# Swapping side chains on a minibinder for Tautonia cytochrome c

The target is cytochrome c from Tautonia.

Target sequence: MTAPRSRRPGPGLRWLALLVAGSALAISPAGRPASGGPQDPDSPQDPRTALMRQKLDHAQRILGGLTEGRFGPISRSARALEEISREAARHNLPTADYRRFSDEFRRLTASLAKHADAEDLDAATLAYVQLTINCVDCHKYVRIQTLPAGPPQ

Starting minibinder: SSSEKAIDQIFKALMKLLEKMKEDEDEDDSFYEFEYKELYQLLAAVKLILRKRNPDKYEEYIKEFEKQKAEREKEYEEREKKKEERKKQ

Predicted starting complex, target first:
Amino acid sequence: MTAPRSRRPGPGLRWLALLVAGSALAISPAGRPASGGPQDPDSPQDPRTALMRQKLDHAQRILGGLTEGRFGPISRSARALEEISREAARHNLPTADYRRFSDEFRRLTASLAKHADAEDLDAATLAYVQLTINCVDCHKYVRIQTLPAGPPQ
Amino acid sequence: SSSEKAIDQIFKALMKLLEKMKEDEDEDDSFYEFEYKELYQLLAAVKLILRKRNPDKYEEYIKEFEKQKAEREKEYEEREKKKEERKKQ
């Protein structure tokens, strides 16, 4: 076993990755089998991959808007995320728990758009952090469903 | 006051997020390295918002956040040391 030399960055970078996985793009249900499926995030032919890229782009636009206090971009991208989540539900896990995470995602993106329309930066910021927490929880759920039995937590 | 309540709620939500990440660290998923940039951008955006909305409390919130982050990094390093010691045996 040679894993100790994996050039791992410090523990802060590990925390960073978990949050973005929760942006729903990381919950692609296929997990990565060895190969060759339309599950490759970079494949332009997989509609799930295209939707996941759009989700990420809109999440970054919302962060920019929050940083700069620009409400139009926040509202437009939050509405786009709601629509993308609705489309993504057609391609994802058919479990009740995944539907609950997806419903909550859409509730939070609708709330985010509403707060941006009201020019309430604080409420929009809180909604976005809550959206991020929902994405982290959903990522943990999907990861447990797709991994062999790991050590107990 | 009303702005202060909202900022306290944002800070508490950030602490909850840190705690959730603390509970389930699996460092060997290459997906994590790809996505760390977006989390860093979220943290930077929230710090800027806290600074803009409540600069008097900004230093207090950031100190507490960095303290918990440093404690988390120390715990992670101790666990890695224990894993390495067990492998030598």
């Amino acid at each position: 076993m040679t894993a100790p030399r994996s050039r791992r960055p410090g523990p802060g970078l590990r925390w960073l990755a978990l949050l973005v996985a929760g942006s729903a793009l990381a919950i692609s249900p296929a997990g990565r089998p060895a190969s060759g499926g339309p599950q490759d995030p970079d494949s332009p032919q997989d509609p799930r991959t295209a939707l996941m890229r759009q989700k990420l782009d809109h999440a970054q636009r919302i962060l920019g808007g929050l940083t700069e206090g620009r409400f139009g971009p926040i509202s437009r991208s939050a509405r786009a995320l709601e629509e993308i989540s609705r489309e993504a539900a057609r391609h994802n896990l058919p479990t009740a728990d995944y539907r609950r995470f997806s419903d909550e995602f859409r509730r939070l993106t609708a709330s985010l758009a509403k707060h941006a329309d009201a020019e309430d930066l604080d409420a929009a910021t809180l909604a976005y952090v809550q959206l991020t927490i929902n994405c982290v929880d959903c990522h943990k759920y999907v990861r447990i469903q797709t991994l062999p039995a790991g050590p107990p937590q | 006051s009303s702005s202060e309540k909202a900022i306290d709620q944002i800070f508490k939500a950030l602490m909850k997020l840190l705690e959730k990440m603390k509970e389930d660290e699996d460092e060997d998923d290459s997906f994590y390295e790809f996505e760390y940039k977006e989390l860093y951008q979220l943290l930077a955006a929230v710090k800027l918002i806290l600074r803009k909305r409540n600069p008097d409390k900004y230093e207090e919130y950031i100190k507490e956040f960095e303290k918990q982050k440093a404690e988390r990094e120390k715990e992670y390093e101790e666990r890695e040391k224990k894993k390495e010691e067990r492998k030598k045996q």

Every structure and binding effect here is a computational call from a structure prediction model, not a measurement.

## 1. Ile10Thr

Computed for Ile10Thr: weaker binding to the target. Ile10, in the binder's first helix, rests against target Asp122, Thr125 and Leu126. With threonine, the binder cannot be placed reliably. A smaller, more polar side chain probably covers this patch less well, which the starting design seems unable to afford. We keep isoleucine.

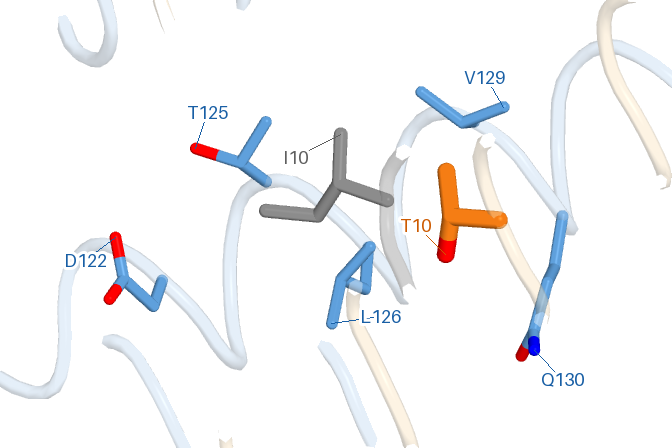
Ile10Thr near target Asp122, Thr125 and Leu126, with the old side chain gray, the new one orange and target residues blue. The close-ups each come from a single predicted structure, whose polar contacts are dashed; the text follows the consensus of the predictions, so the two can differ.

## 2. Ile10Thr and Phe34Tyr

Our calculations indicate that Ile10Thr with Phe34Tyr disfavors complex formation. Phe34, in the binder's second helix, has no consistent contact to begin with, and the variant's placement is again uncertain. Adding a hydroxyl to that ring evidently does not make up for the threonine, so both swaps are dropped.

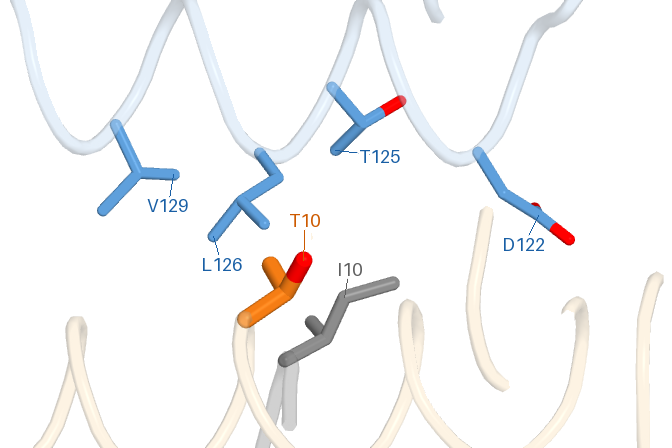
Ile10Thr beside target Asp122, Thr125, Leu126 and Val129.

## 3. Lys16Leu and Leu39Gln

After Lys16Leu and Leu39Gln, the modelled interface is plausibly less stable. The binder's Lys16 only grazes target Ile133, and its Leu39, in helix 2, has no regular partner on the target. One swap removes a charge and the other makes a hydrophobic position polar. With no trustworthy placement for the variant, we cannot say which matters. The starting design stays.

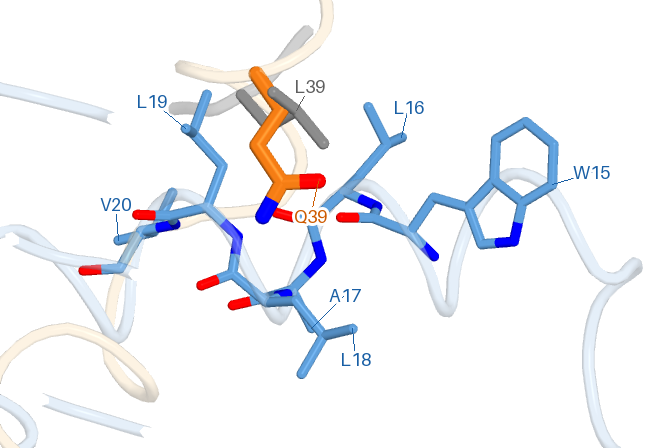
Leu39Gln, with the variant overlaid on the earlier pose, near target Trp15, Leu16 and Leu19.

## 4. Ala6Thr and Lys20Arg

The Ala6Thr, Lys20Arg variant is expected to gain affinity. Both positions lie in binder helix 1. Ala6 touches target Asp122, while the larger threonine also reaches Leu126. Arg20 preserves the lysine's salt bridge to target Asp137, though not its contact with Ile133 or its backbone hydrogen bond to Lys140.

The binder shifts, bringing its Gln41 onto target Leu63 and its Leu42 onto Val129, while its Tyr32 leaves His139. The added hydrophobic coverage may explain the gain, but neither swap can be credited alone. This becomes the best design so far.

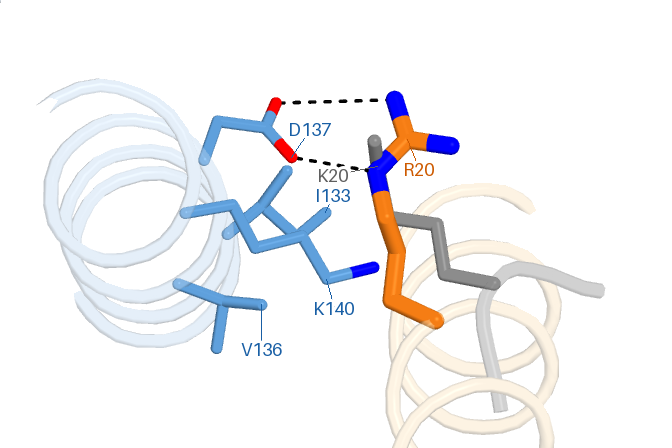
Lys20Arg, with the old binder overlaid on the new pose, beside target Ile133, Val136, Asp137 and Lys140.

## 5. Lys22Asp

Lys22Asp appears to improve predicted binding greatly. Neither side chain at this helix 1 position holds a contact with the target, so the effect is presumably indirect, perhaps through charge or the way the helix ends.

As the pose adjusts, binder Glu38, Val46 and Ile49 pick up target Leu56, Tyr128 and Thr67, respectively. Some contacts with target Leu126, His139 and Leu63 are lost, and the trade does not obviously explain so large a gain. Asp22 is carried forward.

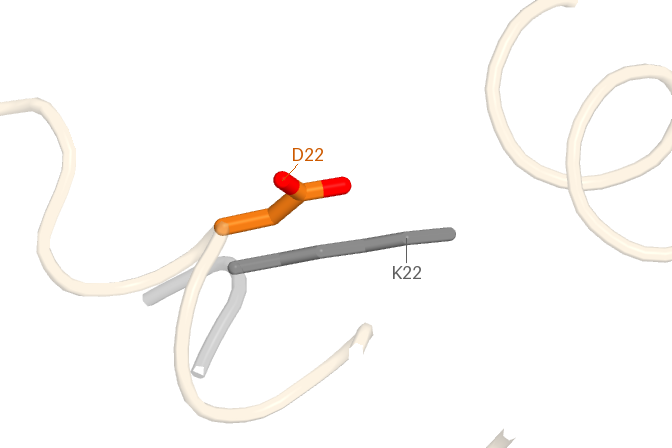
Lys22Asp, with no target residue near enough to show.

## 6. Ile10Thr and Glu38Gln

Against the best design so far, Ile10Thr with Glu38Gln is predicted to make a much poorer binder. Beforehand, Ile10 covers target Asp122, Thr125 and Leu126, and Glu38 in helix 2 leans on target Leu56. Afterwards there is no dependable pose to inspect. The result echoes the earlier Thr10 candidates and says little about glutamine itself. Neither swap is kept.

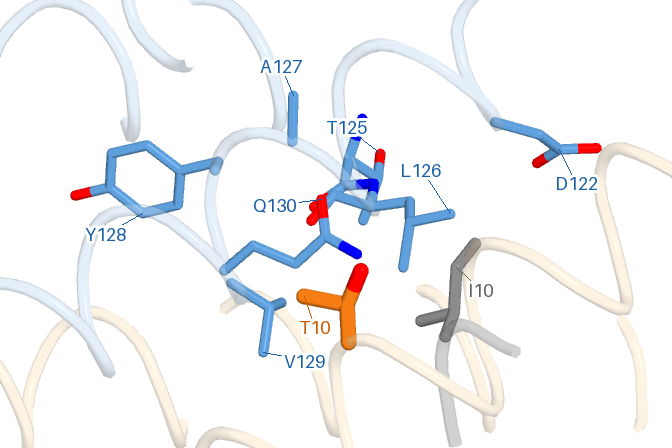
Ile10Thr, with the variant overlaid on the earlier pose, near target Asp122, Thr125, Leu126 and Val129.

## 7. Leu39Tyr

Computed for Leu39Tyr: much weaker binding. In the best design so far, Leu39 sits against target Val136, a natural pairing of aliphatic side chains. Tyrosine loses that contact, and the binder adopts a different pose altogether. The likely reading is that a long, rigid ring with a polar tip cannot fit where leucine does. Leucine stays.

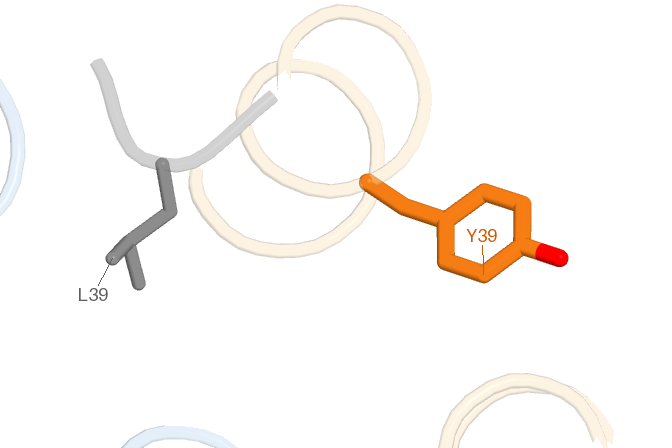
Leu39Tyr, with the old binder overlaid on the new pose and no target residue close enough to draw.

## 8. Glu23Arg and Lys47Asp

Our calculations indicate that Glu23Arg with Lys47Asp strongly disfavors complex formation. Glu23, in the loop after binder helix 1, forms a salt bridge with target Lys140. Arginine loses it and brings a like charge instead. Position 47, in helix 2, stays clear of the target either way.

Binder Glu35 also leaves target His139, and binder Arg53 trades a hydrogen bond to the backbone of target Leu66 for a salt bridge with Asp122. The reversal at 23 is the natural suspect, although it is not isolated. Both swaps are discarded.

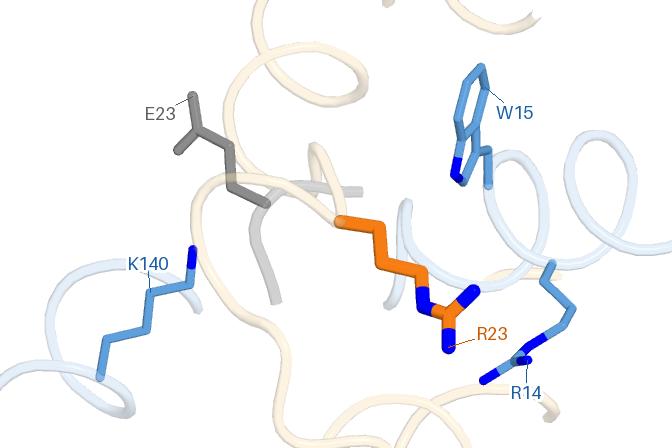
Glu23Arg near target Arg14, Trp15 and Lys140.

## 9. Phe34Ile and Leu39Thr

With Phe34Ile and Leu39Thr, the modelled interface is plausibly far less stable. Ile34 gains a contact with target Leu56 that phenylalanine lacked, but Thr39 gives up Val136 and only brushes Thr132. Further along, binder Ile49 comes away from target Thr67, and binder Arg53 from Leu66 and Leu121.

Glutamine, tyrosine and threonine at 39 have now all appeared in poorer candidates. That suggests leucine's shape and hydrophobicity matter, though only tyrosine was tried alone. We keep neither swap.

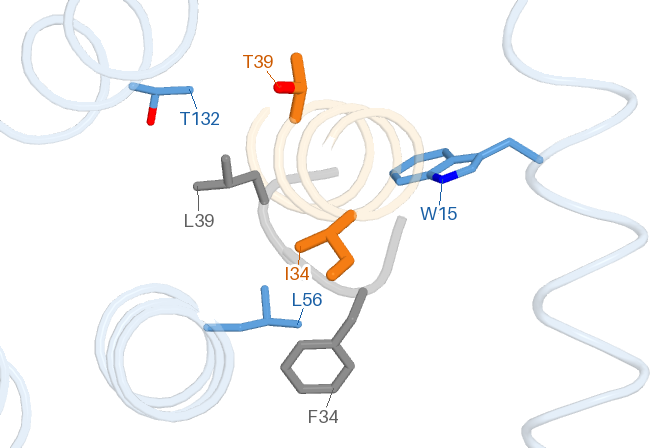
Phe34Ile and Leu39Thr, with the old binder overlaid on the new pose, near target Trp15, Leu56 and Thr132.

## 10. Tyr32Thr and Phe34Tyr

The Tyr32Thr, Phe34Tyr variant is expected to lose affinity. Neither original binder residue engages the target consistently here. After a shift, Thr32 in the loop meets target Arg143 and Tyr34 skims target Arg53. These new contacts do not explain the decline, and both swaps are left behind.

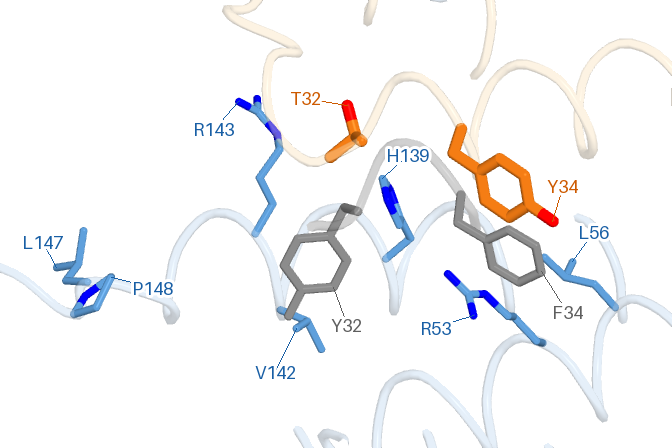
Tyr32Thr and Phe34Tyr near target Arg53, Leu56, His139 and Arg143.

## 11. Asn54His

Asn54His appears to impair predicted binding. Asn54, in the loop after binder helix 2, has no lasting target contact, and histidine only just reaches target Asp122. The neighboring binder Arg53 again exchanges its hydrogen bond to the backbone of target Leu66 for a salt bridge with Asp122. The bulkier ring may nudge this end into a less favorable position, so asparagine stays.

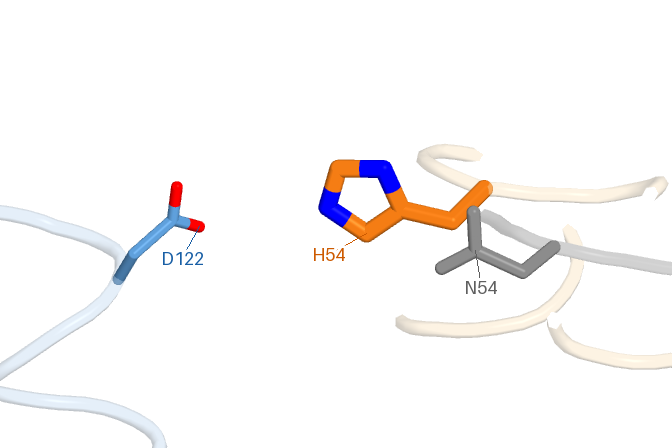
Asn54His beside target Asp122.

## 12. Asp24Asn and Glu35Arg

Compared with the best design so far, Asp24Asn with Glu35Arg is predicted to give a far poorer binder. The loop residue Asp24 touches target Lys140 and forms a salt bridge with Arg143, and neutral asparagine does neither. Glu35, in helix 2, lies against target Met52 and hydrogen-bonds to His139, whereas arginine makes only glancing contacts with Leu56, Ala59, Thr132 and Cys135.

Binder Asp29 and Phe31 find new partners, but binder Glu38 and Ala45 leave target Leu56 and Leu63. Removing acidic groups near a basic stretch of the target is a plausible cause. The pair is dropped.

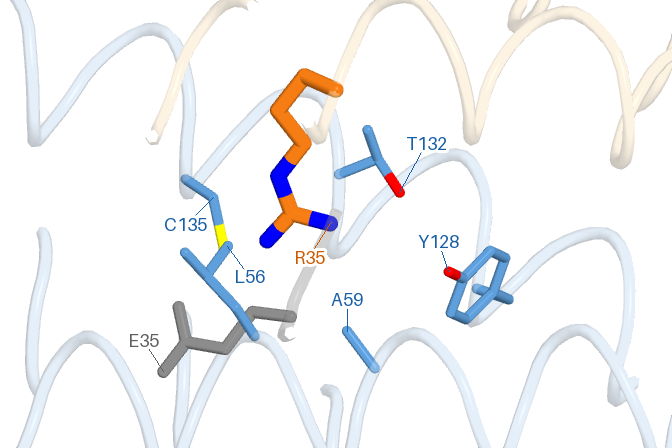
Glu35Arg, with the old binder overlaid on the new pose, near target Leu56, Ala59, Thr132 and Cys135.

## 13. Tyr40Leu and Ala44Asp

Computed for Tyr40Leu with Ala44Asp: essentially unaltered binding. In binder helix 2, Tyr40 touches target Trp15 and Ala44 touches target Leu19. Both contacts disappear at no evident cost, suggesting that this stretch near the target's N-terminus contributes little. The best design so far is unchanged.

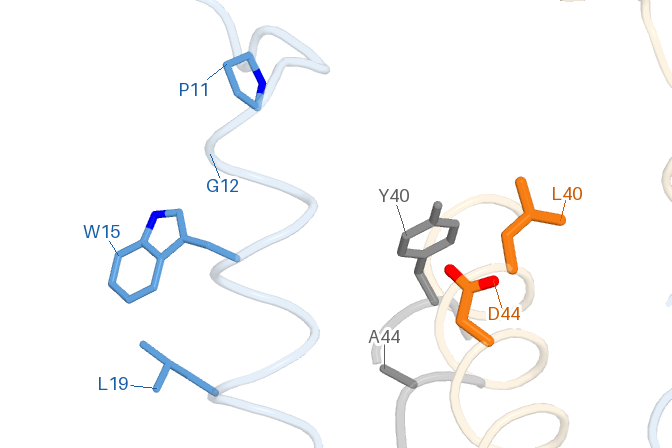
Tyr40Leu and Ala44Asp near target Trp15 and Leu19.

## 14. Glu38Gln and Val46Ile

Our calculations indicate that Glu38Gln with Val46Ile favors complex formation. Gln38 keeps the contact with target Leu56 and adds a hydrogen bond to Gln60, a partner glutamate also had in the starting design. Ile46, one carbon larger than valine, stays on target Tyr128 and extends to Thr132. With the accompanying shift, binder Phe34 meets target Arg53 and binder Tyr36 meets target His139.

A neutral amide may suit the surface beside a leucine, and isoleucine may fill space better, but their contributions cannot be separated. Both are carried forward.

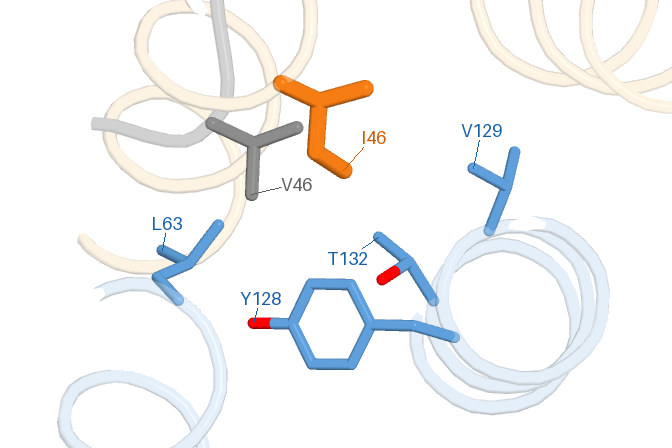
Val46Ile among target Leu63, Tyr128, Val129 and Thr132.

## 15. Asp22Gly and Asp29Asn

After Asp22Gly and Asp29Asn, the modelled interface is plausibly as stable as before. Binder position 22 remains out of contact. In the loop, Asn29 lightly touches target Trp15 and Arg143, where aspartate had no firm partner, and binder Tyr40 settles on Trp15. Since glycine is tolerated here, the earlier gain at 22 may owe more to removing lysine than to adding aspartate. Neither swap is adopted.

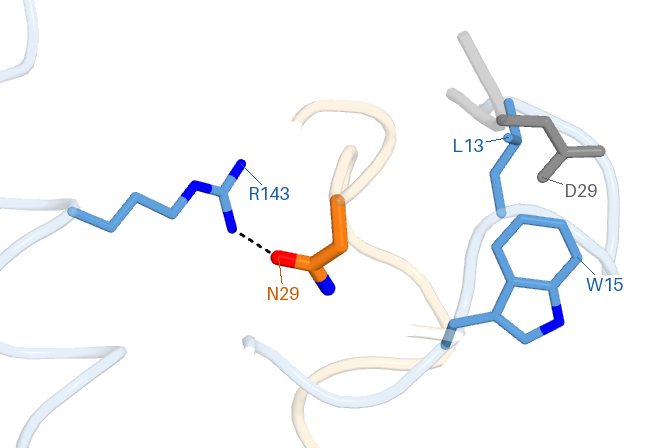
Asp29Asn, with the old binder overlaid on the new pose, near target Leu13, Trp15 and Arg143.

## 16. Ile10Thr

This time the Ile10Thr variant is expected to keep roughly the affinity of the best design so far. Threonine holds on to target Leu126 but loses Asp122 and Thr125. It does cover less than isoleucine, yet the binder now seems to tolerate that, perhaps because helix 2 is better anchored. A swap's effect can depend on its background. With nothing gained, Ile10 stays.

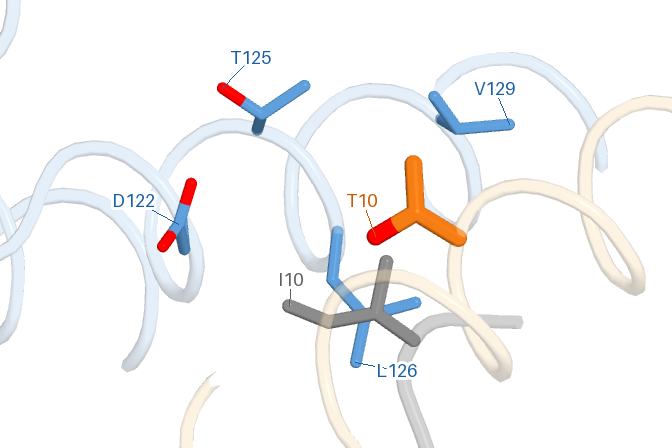
Ile10Thr next to target Asp122, Thr125, Leu126 and Val129.

## 17. Arg20Leu and Glu77Asp

Arg20Leu with Glu77Asp appears to impair predicted binding severely. Binder Arg20 here has a salt bridge to target Asp137 and a backbone hydrogen bond to Lys140. Leucine gives up both and rests on Val136, which binder Met21 vacates. Binder Phe34 and Tyr36 also lose their partners. Position 77, in helix 3, is out of contact before and after, so the missing positive charge at 20 is the likelier cause. Neither swap is kept.

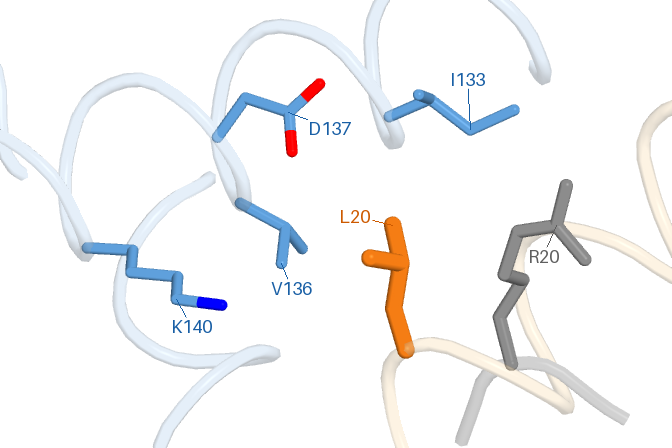
Arg20Leu beside target Ile133, Val136, Asp137 and Lys140.

## What the predictions favor

The best design overall is candidate 14, carrying Ala6Thr, Lys20Arg, Lys22Asp, Glu38Gln and Val46Ile. It is predicted to bind far better than the starting design, with a confidently modelled interface.

Final sequence: SSSEKTIDQIFKALMKLLERMDEDEDEDDSFYEFEYKQLYQLLAAIKLILRKRNPDKYEEYIKEFEKQKAEREKEYEEREKKKEERKKQ

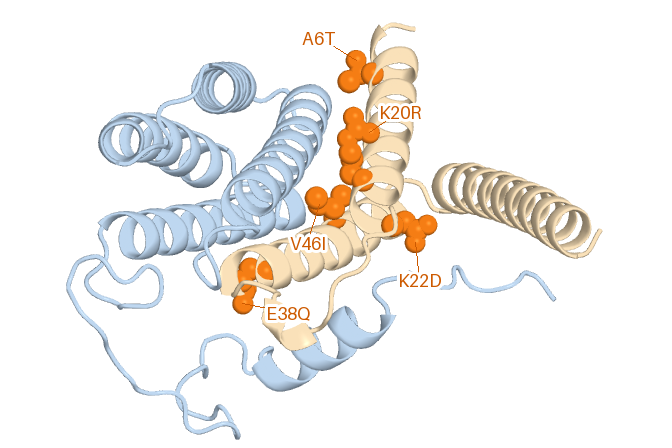
The final complex, with the target pale blue, the binder pale orange and side chains that differ from the start as orange spheres.

The predictions favor a largely aliphatic core on two binder helices. In helix 1, Ile10, Ala13, Leu17 and Met21 follow target Leu126, Val129, Ile133 and Val136. In helix 2, Leu39 meets target Cys135 and Val136, Leu42 and Ala45 cover Leu63, and Ile46 meets Tyr128 and Thr132.

Around that core, they favor matched polar groups: a positive side chain at binder position 20 for target Asp137, and acidic loop residues such as Glu23 and Asp26 for target Lys140 and Arg7. Binder Gln38 hydrogen-bonds to target Gln60, and binder Arg53 to Thr125 and the backbone of Leu66.

They argue against aromatic or polar replacements for binder Leu39, lysine at 22 and histidine at 54. On the evidence of paired swaps, they also discourage losing the positive charge at 20 or the acids at 23, 24 and 35. Isoleucine is the safer choice at 10, while contacts with target Trp15 and Leu19 look dispensable.